The nanobody covered a mostly helical surface of its target, a bacterial toxin of the VapC family from a type II toxin-antitoxin system. Leucines, valines and an isoleucine lay there among charged and polar side chains.

Target sequence: MIIDTSAIVAIVKGEPDAEALLVTMRDAESLRMPTPNALELSIVLGPGRLDRLMDLLQQLGIRLIDFTHQHLLVAQHAHATYGRGSGSKAKLDFGDCMVYALAKVLDEPLLFKGDDFAHTDITPAR

Starting nanobody: QVQLQESGGGLVQPGGSLRLSCAASGTGSGLIYMGWYRQAPGKERELVASIVSGVWINYAESVEGRFTISRDNVKNTLYLQMNSLKPEDTAMYYCRDRWTGSWGQGTQVTVSS

Predicted complex (target, then binder):
Amino acid sequence: MIIDTSAIVAIVKGEPDAEALLVTMRDAESLRMPTPNALELSIVLGPGRLDRLMDLLQQLGIRLIDFTHQHLLVAQHAHATYGRGSGSKAKLDFGDCMVYALAKVLDEPLLFKGDDFAHTDITPAR
Amino acid sequence: QVQLQESGGGLVQPGGSLRLSCAASGTGSGLIYMGWYRQAPGKERELVASIVSGVWINYAESVEGRFTISRDNVKNTLYLQMNSLKPEDTAMYYCRDRWTGSWGQGTQVTVSS
């Protein structure tokens, strides 16, 4: 299962569906996130808590996966197809394209919050 | 299999204070995702406060500034400090491990003159 930053932000900020996200993550065989999306998460949650964020990802069992040239090619295509200005309802941003790429390369479902990925060919984890 | 035991509830006058404790035992995530919930008679159970990894804290608007959630990693215990208590805070208070989904048995808090 690939984890988007939106799922972690929802958990940390105590949003209404945080508990459903946690149950989905607990029941998964594996949890993975691309390394650039971990950086995005540190920016969103504030850099003064970096060691706590890394502890959280480890305690959740989230494995960080290096973002490769193969992932880049997939992410570029995703942005052309689903990005802002593509005409797609998905309107994938910078971070979205990278997590999309890992989910496509590994052929795994994506855990996210919101509608951005709902208009793509990604399999939702929930 | 986390086991949770709340304590520290009781009867208190308006404006008073109580400190609830939740002792955790058994296997678990090390209290990564903990919350305090409450249920007043005839109401739905509601999240009062949550703590993620000991540092990301959220409060319900109705208790913000009056209640403080904290964790003691050495004692494996979650706390809820309740100050400036009001009659509307009267409820059964529950500790929850949000990772395992486990609930404590609850502790009653009653605020009346």

Residues are numbered sequentially along each chain, rather than by an antibody convention. Nothing was measured in the laboratory: every structure and every effect on binding was computed.

## Mutant 1: W56F

As a result of W56F, predicted affinity decreased. This CDR2 tryptophan had rested against target V12, L45, R49, R52, L53 and L56. The mutant could not be placed reliably on the target, suggesting that phenylalanine was too small for so broad a site.

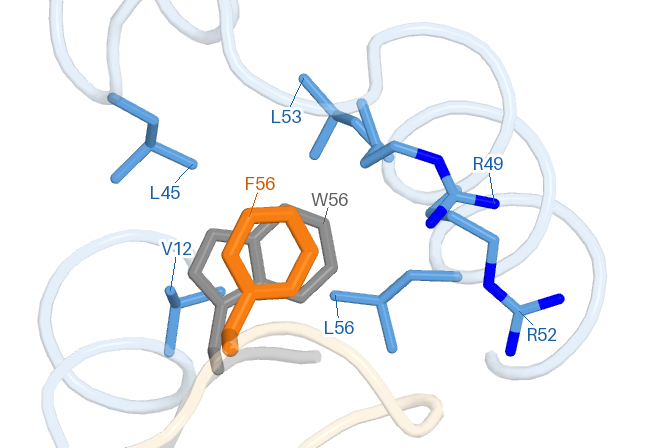
W56F beside target V12, L45, R49, R52, L53 and L56, with the old side chain gray, the new one orange and target residues blue. Each close-up shows one of several predicted models, with close polar atoms joined by dashes; the text goes by what most predictions agree on, which may be fewer bonds.

## Mutant 2: V52L

With V52L on the binder, modelled affinity fell below that of the starting design. The CDR2 valine had touched target V12 and L56. Leucine left the binding arrangement uncertain; although equally hydrophobic, it reaches farther and may not have fitted.

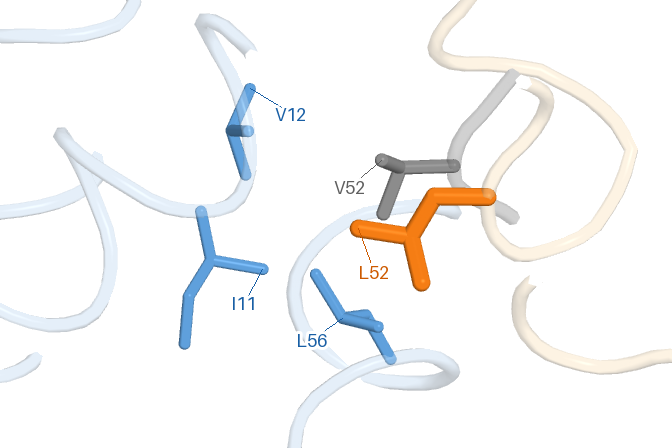
V52L with target I11, V12 and L56.

## Mutant 3: W99A

The W99A mutant's predicted affinity for the target dropped. In CDR3, the tryptophan had covered target L22, M25, R26 and L60, while its backbone hydrogen-bonded to R26. No dependable complex emerged with alanine, whose methyl group presumably could not replace that nonpolar surface.

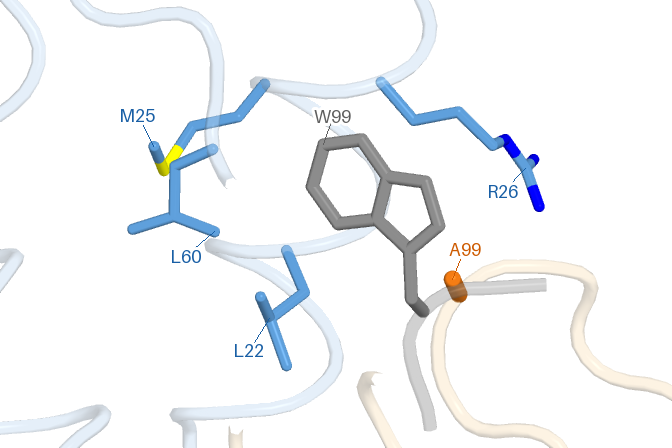
W99A with target L22, M25, R26 and L60.

## Mutant 4: I32S

The I32S mutant was predicted to bind less strongly than the starting design. The CDR1 isoleucine had leaned on target Q59, and with serine the nanobody's placement became doubtful. That modest contact hardly explained the result, though isoleucine may also have supported its own loop.

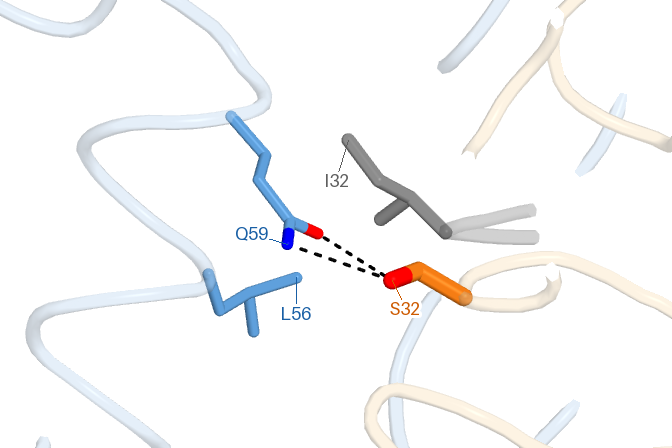
I32S with target L56 and Q59.

## Mutant 5: Y33F

The prediction classed Y33F as strongly affinity-enhancing. The CDR1 tyrosine had contacted target I11 and L22; phenylalanine kept both and also reached L56 and L60. Elsewhere, binder R98 gained a salt bridge to target E19, while binder S53 left target L56.

Burying a hydroxyl without a hydrogen-bond partner is costly, so removing it probably suited this hydrophobic patch. Y33F was carried forward.

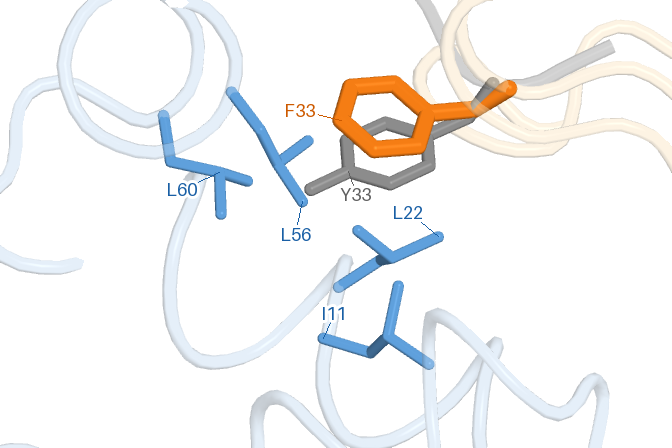
Y33F with target I11, L22, L56 and L60.

## Mutant 6: W56Y

W56Y lowered predicted affinity relative to the best design so far. Tyrosine still touched target V12, R52 and L56 and hydrogen-bonded to the backbone of L53, but lost the packing against R49 and L53. Binder W99 and T100 also lost contacts. As with phenylalanine, a single ring seemed a poor substitute for tryptophan's larger face.

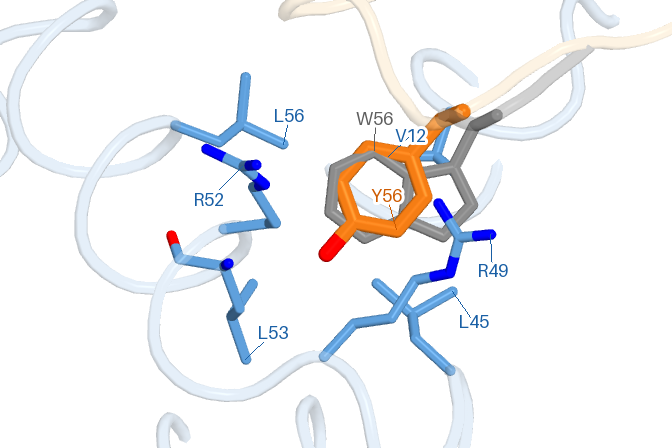
W56Y with target V12, L45, R49, R52, L53 and L56.

## Mutant 7: W99M

With W99M, computed affinity declined against the best design so far. Methionine retained target L22 and the backbone hydrogen bond to R26, but no longer lay against R26 or L60. New contacts from binder V52 and R98 did not compensate. Together with the alanine mutant, this suggested a need for a broad side chain.

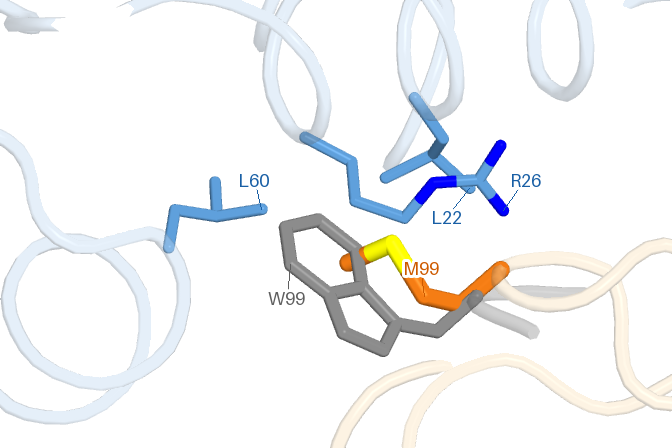
W99M with target L22, R26 and L60.

## Mutant 8: V55Y

The V55Y mutant's modelled affinity for the target increased. The CDR2 valine had touched target R49 and R52, with a backbone hydrogen bond to R49. Tyrosine gave up R49, kept R52, and both packed against and hydrogen-bonded to target D55.

Its ring and hydroxyl plausibly suited this charged rim, outweighing the contacts that binder W56 lost with target R49 and L53. V55Y joined Y33F in the best design so far.

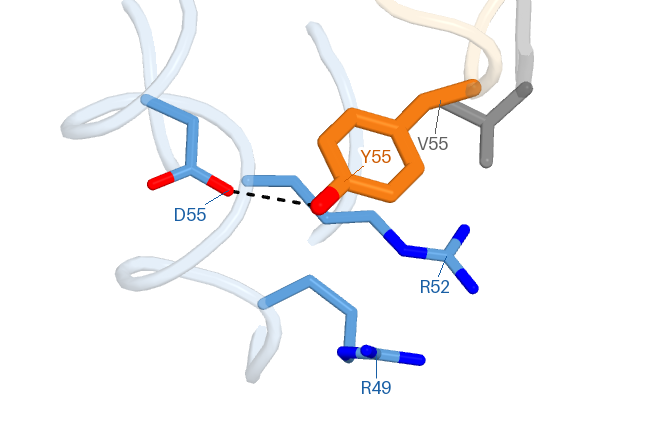
V55Y with target R49, R52 and D55.

## Mutant 9: N58H

The N58H mutant was expected to bind about as strongly as the best design so far. In CDR2, asparagine had hydrogen-bonded to the backbone of target V12; histidine bonded to that of K13 instead, and both rested on K13. One backbone bond apparently served as well as the other, amid small shifts elsewhere. Asparagine was retained.

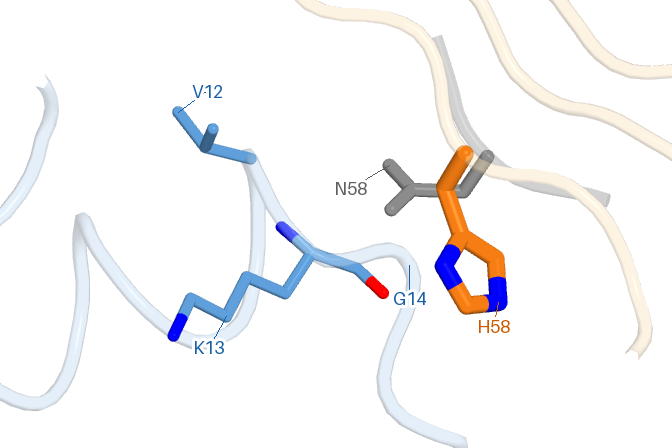
N58H with target V12, K13 and G14.

## Mutant 10: V52L

Tried on the design carrying Y33F and V55Y, V52L was predicted to be strongly affinity-reducing. Valine had been touching target V12, and leucine again yielded no trustworthy placement. The repeat strengthened the inference that space here was tight.

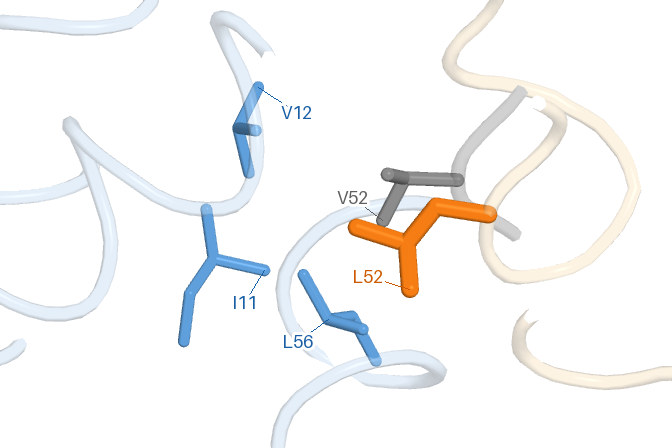
V52L with target I11, V12 and L56.

## Mutant 11: Y55Q

As a result of Y55Q, modelled affinity fell. Glutamine still met target R52 but lost both the packing and the hydrogen bond with target D55. Polarity alone was apparently insufficient; tyrosine's rigid ring probably helped it span both residues.

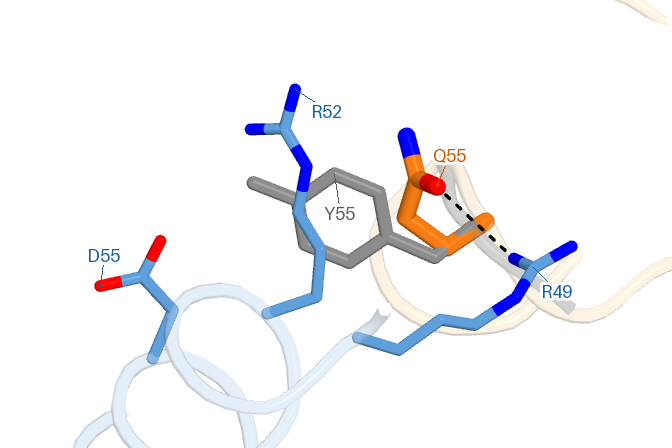
Y55Q with target R49, R52 and D55.

## Mutant 12: F33I

With F33I on the binder, predicted affinity roughly matched the best design so far. Phenylalanine had been contacting target L22, L56 and L60, whereas isoleucine met I11 and L22, and binder V52 picked up target L56. The position seemed to need a fully nonpolar side chain more than an aromatic one. Phenylalanine stayed.

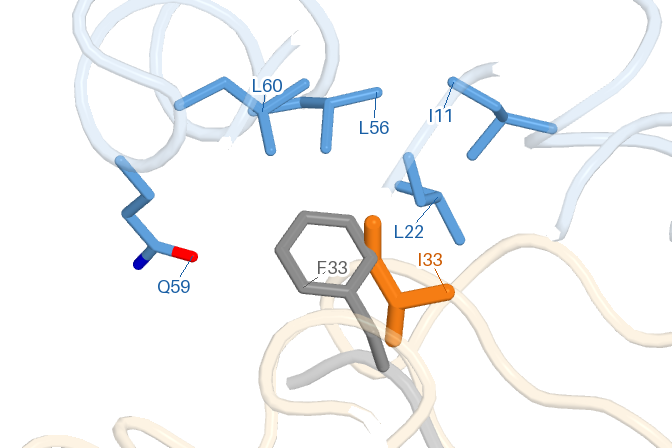
F33I with target I11, L22, L56, Q59 and L60.

## Mutant 13: G101L

The G101L mutant's predicted affinity for the target rose. This CDR3 glycine had only grazed target R26. Leucine settled against target E19 and V23, and binder R96 added packing against E19. Covering the valine and the glutamate's carbon chain probably extended the hydrophobic interface. G101L was carried forward.

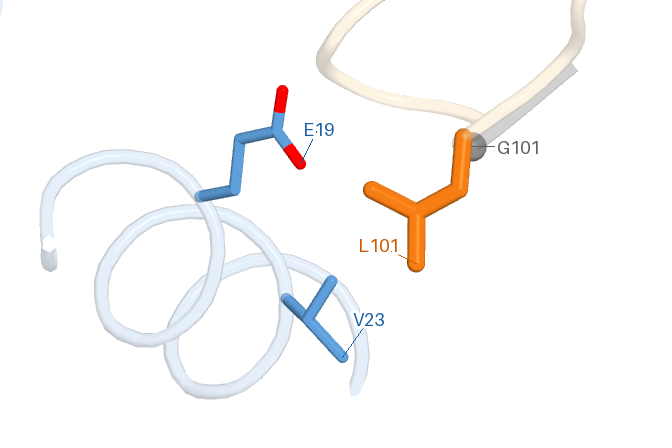
G101L with target E19 and V23.

## Mutant 14: R98K

The R98K mutant was computed to bind about as strongly as the best design so far. Lysine preserved the CDR3 arginine's packing against target E19 but not its salt bridge. That bridge seemed dispensable, perhaps because the positive charge remained and binder R96 also paired with E19. Arginine was kept.

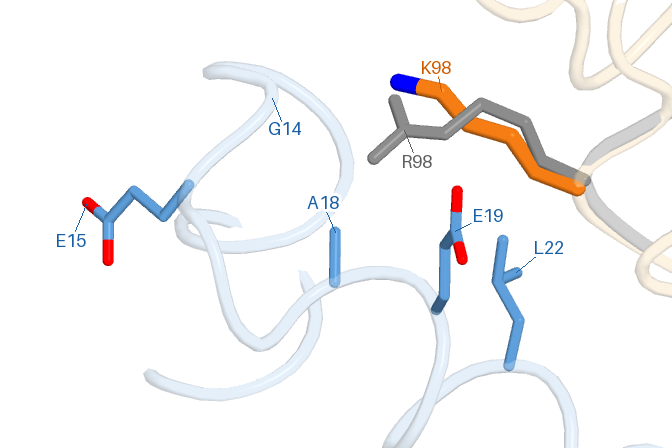
R98K with target G14, E15, A18, E19 and L22.

## Mutant 15: S50G

S50G was classed as affinity-reducing in the prediction. The CDR2 serine had scarcely reached target G14, and glycine made no consistent contact, while binder V52 and S53 gained some. The contacts did not explain the decline; glycine may have made the backbone too flexible.

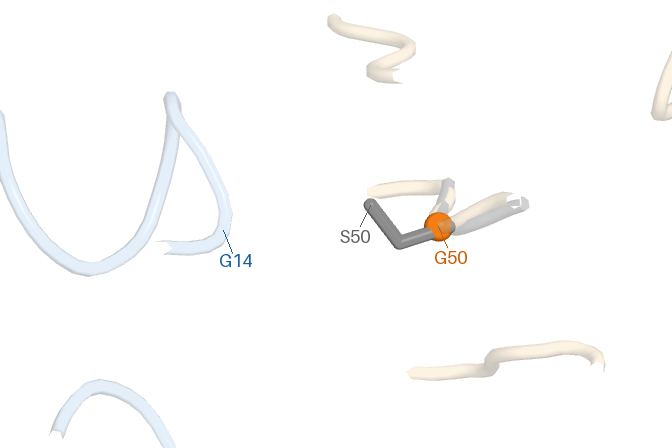
S50G with target G14.

## Mutant 16: L101H

L101H caused a large drop in predicted affinity. Histidine kept leucine's contacts with target E19 and V23 and even added a hydrogen bond to the E19 backbone. Farther away, binder Y55 lost its hold on target D55 as CDR2 contacts rearranged. That shift, or the cost of burying a polar ring against valine, may have been responsible.

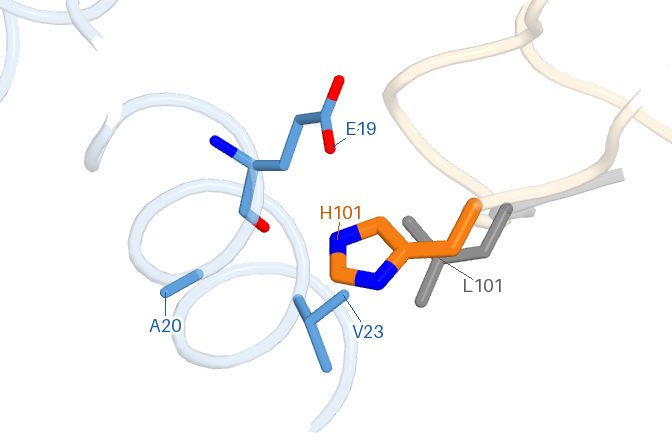
L101H with target E19, A20 and V23.

## The resulting design

The best design overall combined Y33F, V55Y and G101L. It was predicted to bind far more strongly than the starting nanobody, with a confidently modelled interface.

Final nanobody: QVQLQESGGGLVQPGGSLRLSCAASGTGSGLIFMGWYRQAPGKERELVASIVSGYWINYAESVEGRFTISRDNVKNTLYLQMNSLKPEDTAMYYCRDRWTLSWGQGTQVTVSS

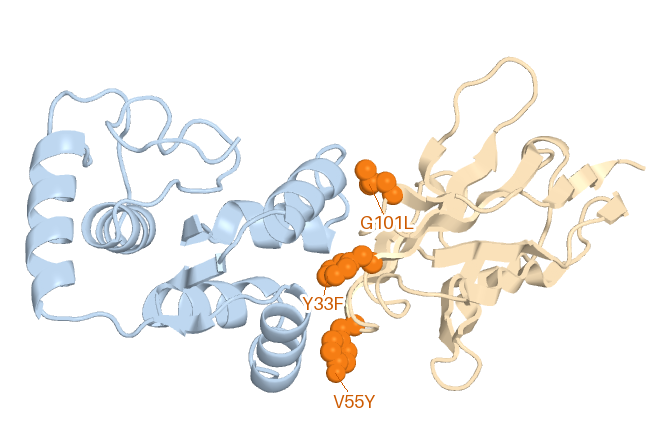
The final complex, with the target pale blue, the binder pale orange and the side chains that differ from the start as orange spheres.

## What this target wants

The predictions favored a hydrophobic center: phenylalanine or isoleucine at binder position 33, facing target L22 and nearby nonpolar residues, flanked by two tryptophans. Binder W56 covered target V12, L45, R52 and L56, while binder W99 covered target L22 and R26.

Around that center, they favored tyrosine at binder 55 against target R52 and D55, and leucine at binder 101 against target E19 and V23. Positive side chains at binder 96 and 98 complemented target E19, with lysine tolerated at 98. Binder 58 accepted asparagine or histidine as a partner for the target backbone.

They disfavored shrinking either tryptophan, lengthening binder V52 to leucine, or trimming binder I32 or S50, as well as tyrosine at 33, glutamine at 55 and histidine at 101. An added hydrogen bond did not by itself raise predicted affinity; matching each side chain's size and polarity to its patch seemed to matter more.